Designing a Minibinder Against a Myxococcota CULT Domain

The target is a CULT domain-containing protein from Myxococcota, and the sequence used may represent just one domain of it.

Target sequence: MLLDRERDRRSAPATIDKTADDEGEHSLVCIVCEHRISDTSHRIEMAGAHEHTFVNPNGIVHHIGCFNAAPGCGYVGDTETAFSWFPGWTWQVAVCGKCRALVGWIFRNAGEQFHGLILAALRET

The starting binder is a largely helical miniprotein of 77 residues.

Starting sequence: MSEEEIEKELEKEFIKLIGKKYEKLSPEFREEFKKLRREMAKELVKIKDEEEFERAMRRNVERLKEIFLFGNQKKVR

In silico complex, binder last:
Amino acid sequence: MLLDRERDRRSAPATIDKTADDEGEHSLVCIVCEHRISDTSHRIEMAGAHEHTFVNPNGIVHHIGCFNAAPGCGYVGDTETAFSWFPGWTWQVAVCGKCRALVGWIFRNAGEQFHGLILAALRET
Amino acid sequence: MSEEEIEKELEKEFIKLIGKKYEKLSPEFREEFKKLRREMAKELVKIKDEEEFERAMRRNVERLKEIFLFGNQKKVR
């Protein structure tokens, strides 16, 4: 949520879970190298839920959580519109900024952005 | 090469990369990949330098592979 949220984030149905993590903020780290990817304070809901399950064209099932910021990510490949789970949002592959293991996708729409992070690629600490 | 020839070449190289999984694509996904190849061909036909063209062809084949591997689908039940 940090620096790049603010007023432009409202282009999608951004439901923010305001109650879940008031007691404690937990880091979400790359399961491969423990690089910090995000934290639980960045959890949001998109399209009515924080968690989503989808299958890609290759037949792989991914369970993702939505986050308004994932500062530990790097990005690879082109920005694409084809096969976007979130209609109207482009996607780009997101990887761990340190070890470059797949951790999810960044979705962008008209200056708004969020991350769909593969929950199995992260460990809560 | 014409746009049509480029589109066919992209399809051939894409099938070569993903093999038997191409046959498992739903009709919806096949149509979406066809649209994507058409858009790629429209841009590729504009490239006059032969070496630049070959590099762009290879890049677009890799894009098709990446979208196949990492594109997002709706839930399937």

The site on the target includes a strand running from His52 to Asn56, the adjoining loop residues Pro57 and Asn58, and a loop bearing the acidic Asp78 and Glu80 and the aromatic Phe83 and Trp85. Nearby lie Trp91, Val93, Leu102 and Trp105. The binder approaches mainly through its third and fourth helices and a short strand near its C-terminus.

Every structure and binding effect described here is a computational prediction, not a measurement. Each step makes one or more replacements in the current lead, the best binder so far, and is judged against it.

Step 1. F70Y leaves predicted binding about the same. In the binder's fourth helix, Phe70 rests against target Val93 and Leu102, and its backbone hydrogen-bonds to Trp105. Tyrosine keeps that bond and the Val93 contact while exchanging Leu102 for Trp91. Either ring appears to suit this hydrophobic patch, and the starting design remains the lead.

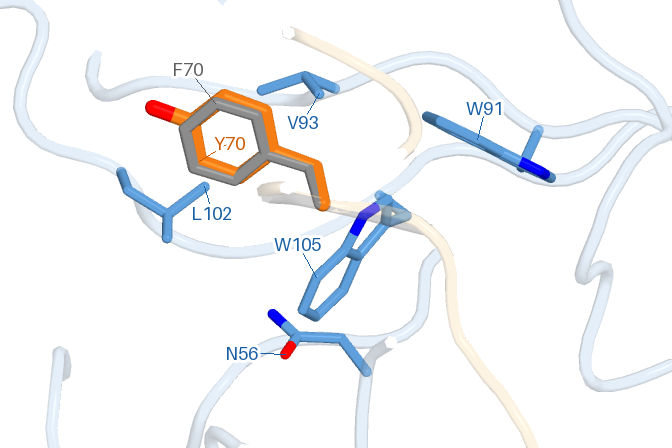
F70Y near target Trp91, Val93, Leu102 and Trp105, with the old side chain gray, the new one orange and target residues blue, as in all the close-ups. These views use one predicted model apiece and draw its polar contacts as dashes; the text goes by what most predictions agree on, which may be fewer bonds.

Step 2. E32I+G71V+K74N is strongly disfavored by the calculation. In the lead, binder Glu32 lies against target Phe83, Lys74 lies against Trp85, and the loop residue Gly71 just grazes Asn56, Pro57, Phe83 and Trp91. The variant cannot be placed reliably and is dropped. A branched valine may crowd the space around the glycine, but the three effects cannot be separated.

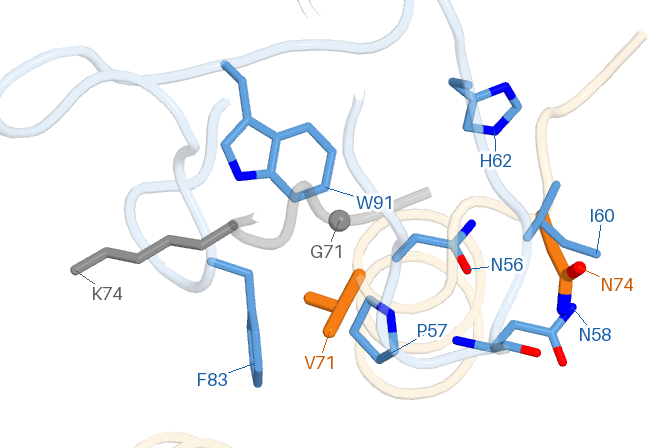
K74N and G71V near target Asn56, Pro57, Phe83 and Trp91, with the variant laid onto the lead's pose.

Step 3. R59S+F68E is less likely to bind, by the model. Both positions are in the binder's fourth helix, where Arg59 forms a salt bridge with target Asp78, and Phe68 covers Pro57 and Asn58. The pair removes a positive charge and an aromatic ring. Either loss could matter, but the variant's position on the target is too uncertain to tell, and the lead is unchanged.

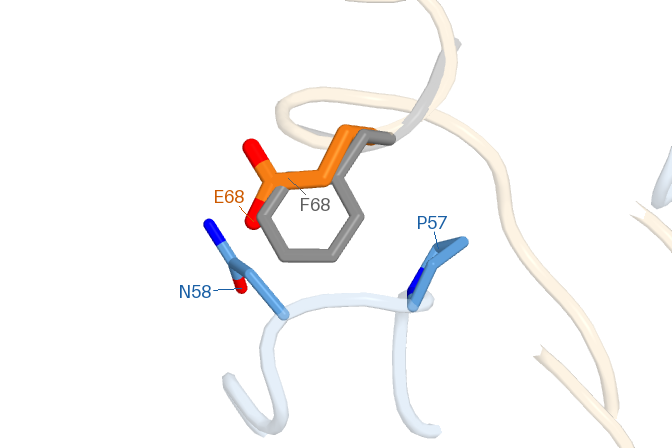
F68E beside target Pro57 and Asn58.

Step 4. G71Q scores far below the current lead and is discarded. No dependable arrangement of the complex emerges, and this time the replacement of binder Gly71 is the only change. The likely explanation is that the loop needs glycine's small size or backbone freedom to pass between target Pro57, Phe83 and Trp91.

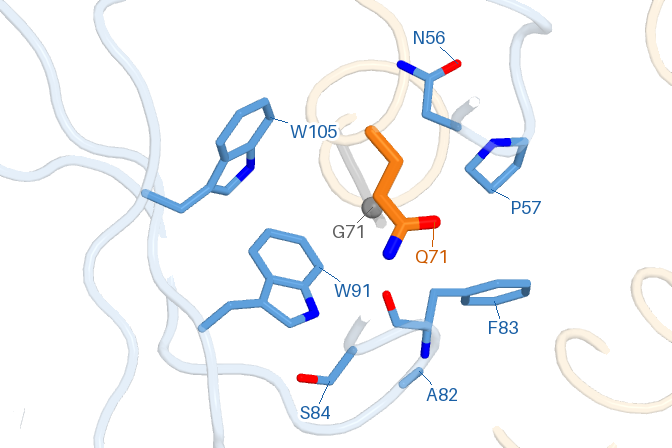
G71Q among target Asn56, Pro57, Phe83, Trp91 and Trp105, with the variant laid onto the lead's pose.

Step 5. With K75R, predicted binding is essentially unchanged. Lys75, in the binder's strand, touches target Thr53 and Trp85, whereas arginine retains only Thr53. Both side chains are long and positive, and the Trp85 contact from this position seems dispensable. The lead keeps its lysine.

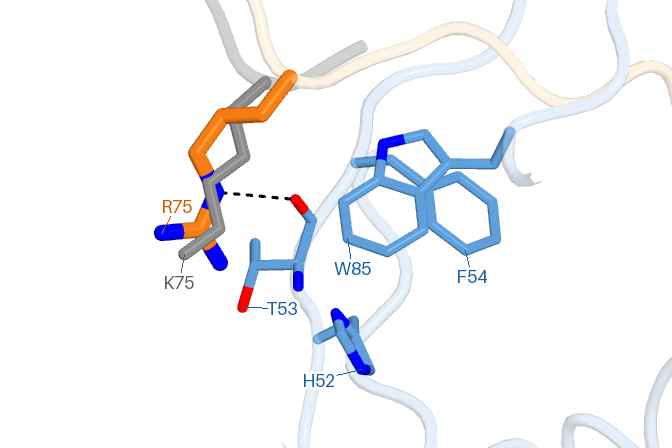
K75R near target His52, Thr53, Phe54 and Trp85.

Step 6. N72G is predicted to strengthen binding, and it becomes the current lead. Asn72, in the binder's loop, presses against target Phe54, Ser84, Trp85 and Phe107. Glycine gives up these contacts but preserves the backbone hydrogen bond with Phe83, while neighboring binder Gln73 loses its backbone bond with target Val55. The lost contacts do not explain the gain. Perhaps a polar amide is poorly suited to these aromatic surroundings, or glycine lets the loop turn with less strain.

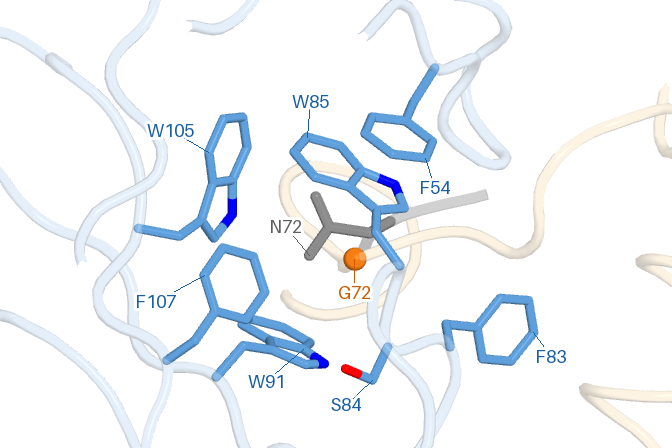
N72G near target Phe54, Phe83, Ser84, Trp85 and Phe107.

Step 7. F29V+R63L+Q73H is predicted to weaken binding greatly. In the lead, binder Phe29 spans target Pro57 and Phe83, Arg63 pairs with Glu80, and Gln73 runs along Val55 to Pro57 and reaches Phe83 and Trp85. The replacements shrink a hydrophobic side chain, remove a charge and alter the strand all at once. With no trustworthy model of this complex, the cause stays open, and none is kept.

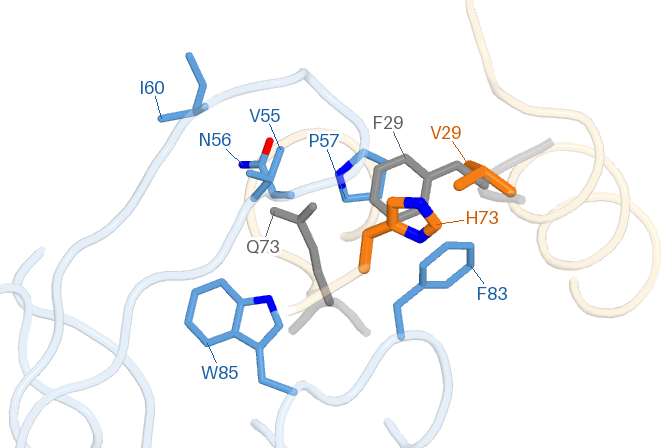
Q73H and F29V near target Val55, Asn56, Pro57, Phe83 and Trp85.

Step 8. The calculation favors E66R+F70Y, and both replacements enter the lead. Glu66, in the binder's fourth helix, has no lasting contact with the target. Arginine there forms salt bridges with target Asp78 and Glu80 and lies against Trp91. Tyr70 adds Trp91 to the Val93 and Leu102 contacts of phenylalanine, and binder Gln73 regains its backbone pairing with target Val55 while losing other contacts there. Since F70Y alone was neutral in step 1, the charge reversal beside an acidic loop is the likelier source of the gain, though it is not tested alone.

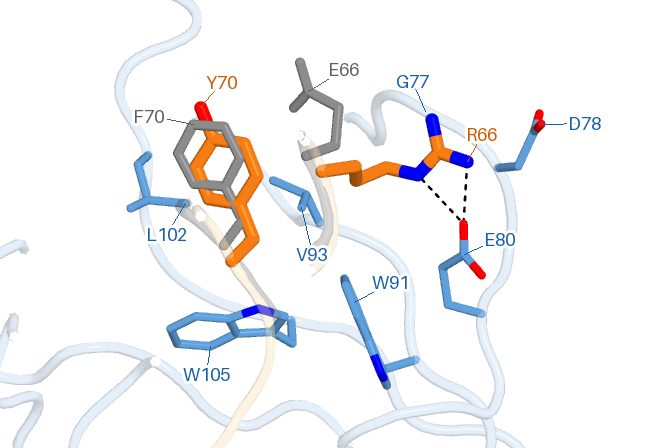
F70Y and E66R with target Asp78, Glu80, Trp91, Val93, Leu102 and Trp105.

Step 9. I67A is predicted to destabilize the complex. From the binder's fourth helix, Ile67 fits against target Glu80, Phe83 and Trp91, but alanine reaches only Phe83. The shorter side chain probably leaves a gap between the aromatic rings, which small contacts gained elsewhere do not offset. Isoleucine stays.

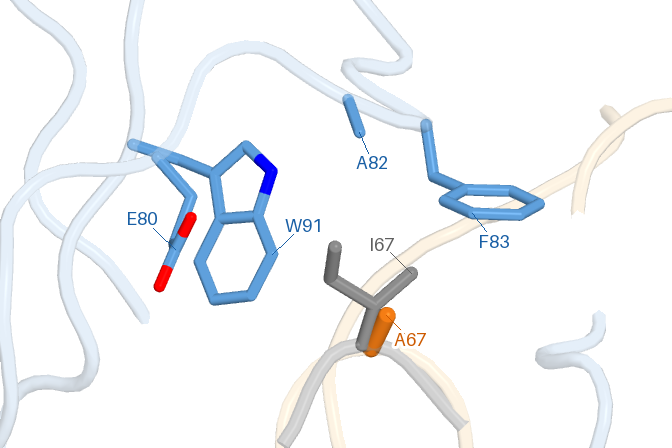
I67A among target Glu80, Ala82, Phe83 and Trp91.

Step 10. Q73A scores about level with the current lead. In the binder's strand, Gln73 makes a backbone hydrogen bond with target Val55, whereas alanine only brushes Phe54, Val55 and Trp85. Glutamine apparently contributes little in this design, but alanine offers no advantage and is not adopted.

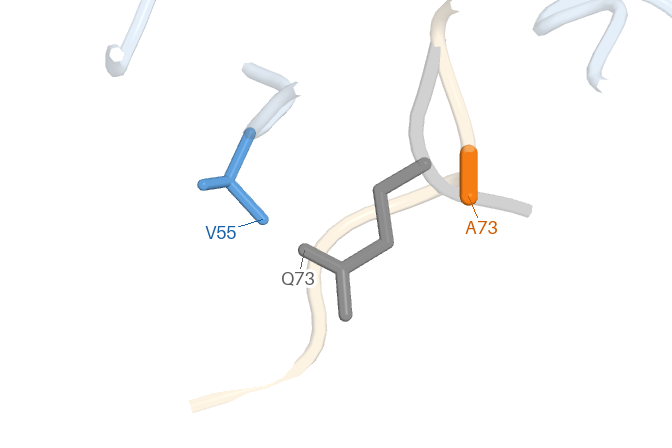
Q73A beside target Val55.

Step 11. F29W+Y70W+G71Q is much less likely to bind, by the model, and is set aside. Binder Trp29 loses the contact with target Asn56, and Trp70 loses those with Trp91 and Leu102. Gln71 now meets target Trp85 and Trp91, while the binder's Gly72 loses its bond to Phe83 and Arg66 its salt bridge to Asp78. The added bulk seems to unseat the loop. Step 4 suggests that G71Q could account for this, so the tryptophans cannot be judged individually.

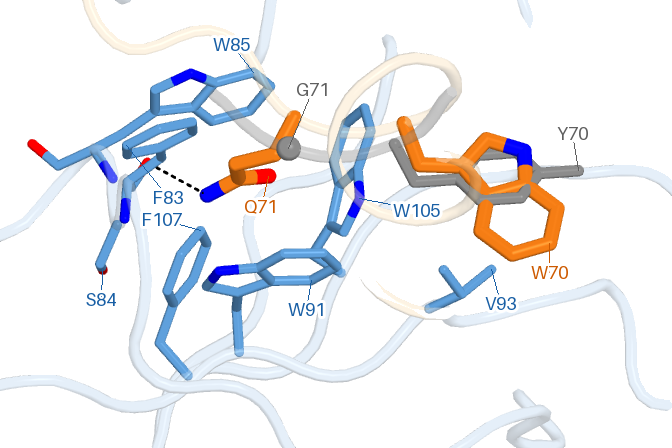
Y70W and G71Q near target Phe83, Trp85, Trp91, Val93 and Trp105.

Step 12. F29L+E32R+L69E is predicted to stabilize the complex, and all three are carried forward. In the binder's third helix, Leu29 keeps target Pro57 but relinquishes Asn56 and Phe83, while Arg32 lies against Phe83 as glutamate did. In the fourth helix, Glu69 retains the backbone bond to target Asn56 and adds a hydrogen bond to Asn58. A positive charge beside an aromatic ring and a polar partner for asparagine are both plausible benefits, but neither is isolated.

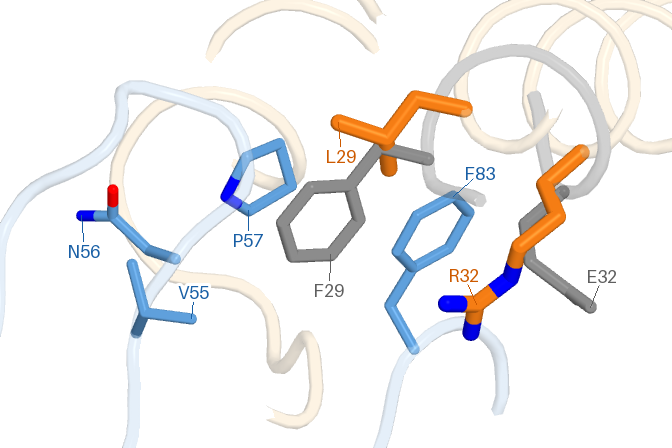
F29L and E32R near target Val55, Asn56, Pro57 and Phe83.

Step 13. F68E makes no clear difference to predicted binding. Binder Glu68 loses the ring's contact with target Pro57 but keeps the backbone bond with Asn58, from which binder Lys21 withdraws. The ring therefore seems inessential here, and the result of step 3 may reflect R59S or the different surrounding sequence. The lead retains Phe68.

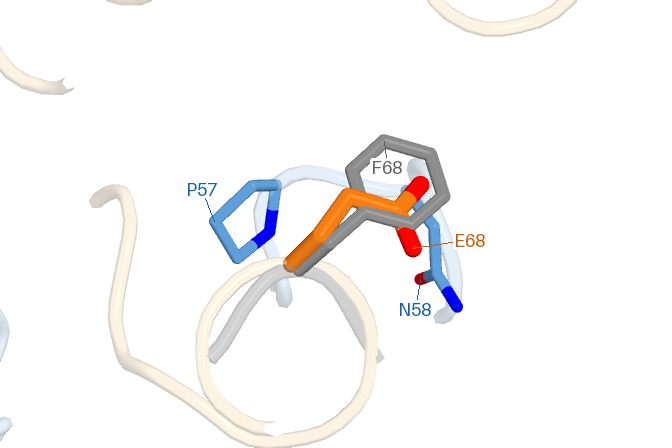
F68E next to target Pro57 and Asn58.

Step 14. R32Y+R63K falls far below the current lead in the calculation. Binder Tyr32 still touches target Phe83 and adds Ala82, and Lys63 preserves the salt bridge with Glu80. The only bond lost is from binder Glu69 to target Asn58. These modest changes do not explain so large a drop, and both arginines are retained.

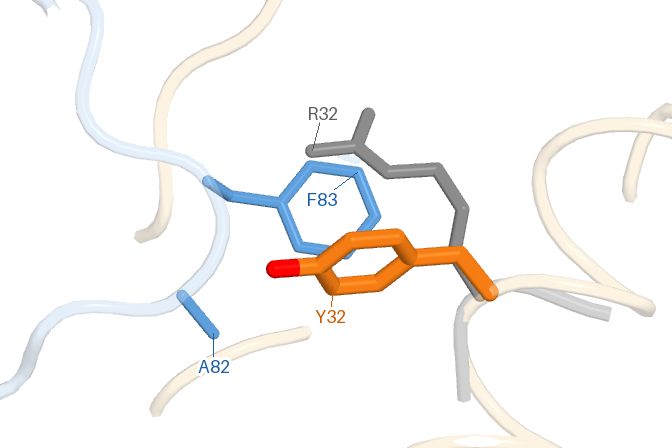
R32Y beside target Ala82 and Phe83.

Step 15. I67A, now made in the updated lead, is disfavored by the calculation. As in step 9, binder Ala67 keeps target Phe83 but cannot reach Glu80 or Trp91. The same result in two backgrounds supports a need for hydrophobic bulk here, and Ile67 remains.

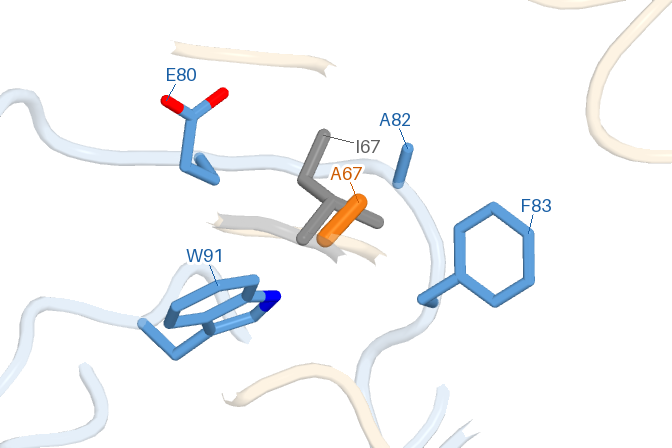
I67A in the updated lead, with target Glu80, Ala82, Phe83 and Trp91.

Step 16. K75Q neither strengthens nor weakens predicted binding appreciably. Binder Lys75 has no persistent target contact in this lead, and glutamine picks up one with target Thr53. Together with step 5, this suggests a tolerant position that needs no positive charge. The lead is unchanged.

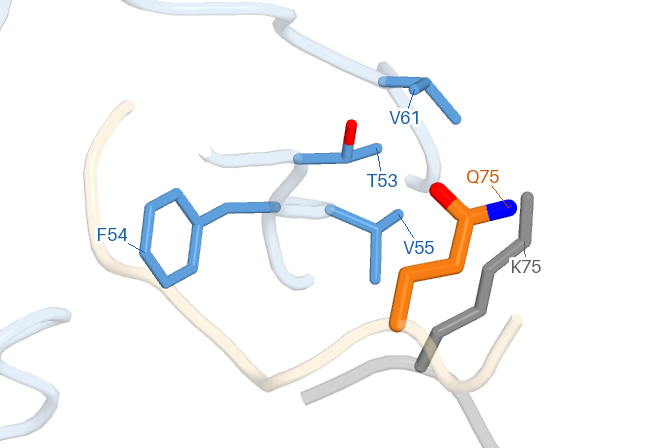
K75Q near target Thr53, Phe54 and Val55.

Step 17. L25M+L29F+Q73P is predicted to weaken binding and is not kept. Binder Met25, like leucine, only skims target Pro57, and Phe29 recovers Asn56 and Phe83. Pro73 loses the contacts with target Val55 and Asn56, including the backbone bond. Proline has no amide hydrogen and may distort the strand. However, alanine lost that bond without penalty, and reversing F29L could also contribute.

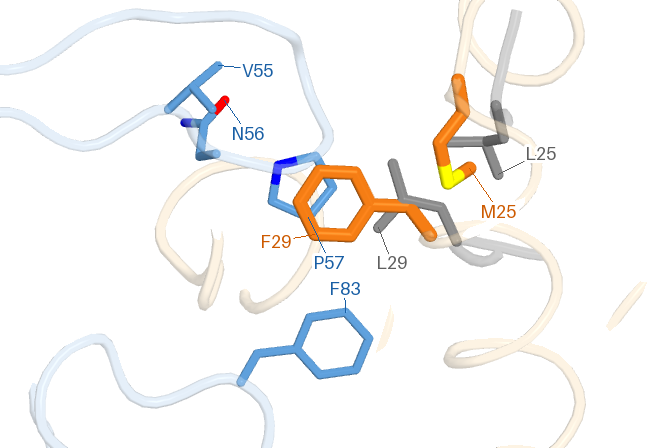
L29F and L25M near target Val55, Asn56, Pro57 and Phe83.

Step 18. Q73W is more likely to bind, by the model, and becomes the current lead. Binder Trp73 keeps glutamine's backbone bond with target Val55 and its contacts with Val55 and Asn56, then extends to Pro57 and Phe83. The broad indole ring probably buries nonpolar surface that glutamine and alanine leave uncovered.

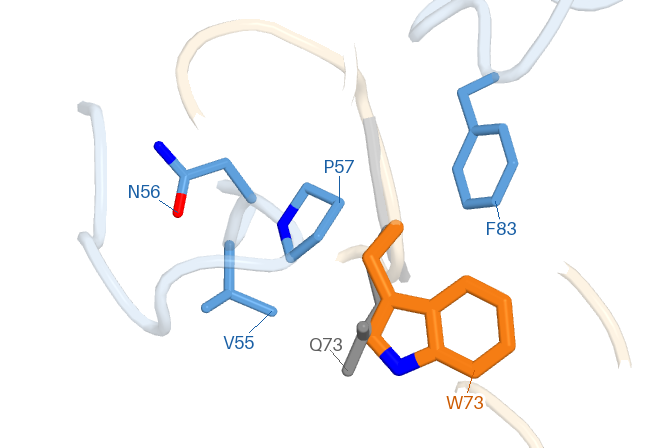
Q73W with target Val55, Asn56, Pro57 and Phe83.

The best design overall carries F29L+E32R+E66R+L69E+F70Y+N72G+Q73W. It scores far above the starting binder, and its interface is predicted with confidence.

Final sequence: MSEEEIEKELEKEFIKLIGKKYEKLSPELRERFKKLRREMAKELVKIKDEEEFERAMRRNVERLKRIFEYGGWKKVR

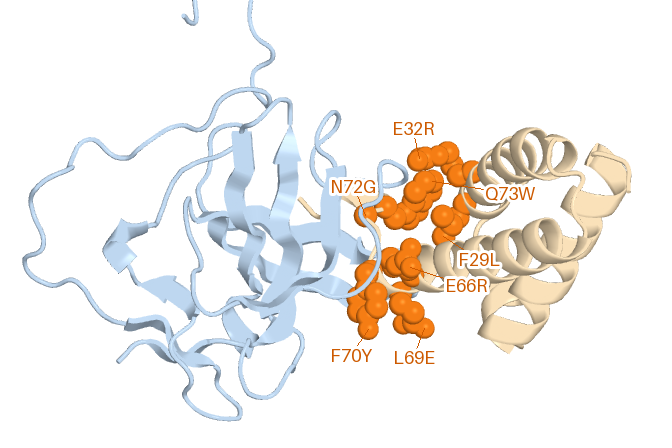
The whole final complex, with the target pale blue, the binder pale orange and the side chains that differ from the start as orange spheres.

Against this target, the predictions favor a binder that covers the nonpolar surface with Ile67 against target Phe83 and Trp91, phenylalanine or tyrosine at position 70 against Val93 and Leu102, and Trp73 across Val55, Pro57 and Phe83. They favor glycine at binder positions 71 and 72, leading into a strand that pairs with the target's backbone. Binder Arg63 and Arg66 complement the target's acidic Asp78 and Glu80 loop, while Leu29, Arg32 and Glu69 are supported only as a group. Binder position 75 tolerates the polar side chains tried, and position 68 can do without its ring in a later lead. The clearest things to avoid are a larger residue at 71 and shrinking Ile67 to alanine. Replacing Arg63 or placing proline at 73 also warrants caution, although both were disfavored only in combination with other replacements.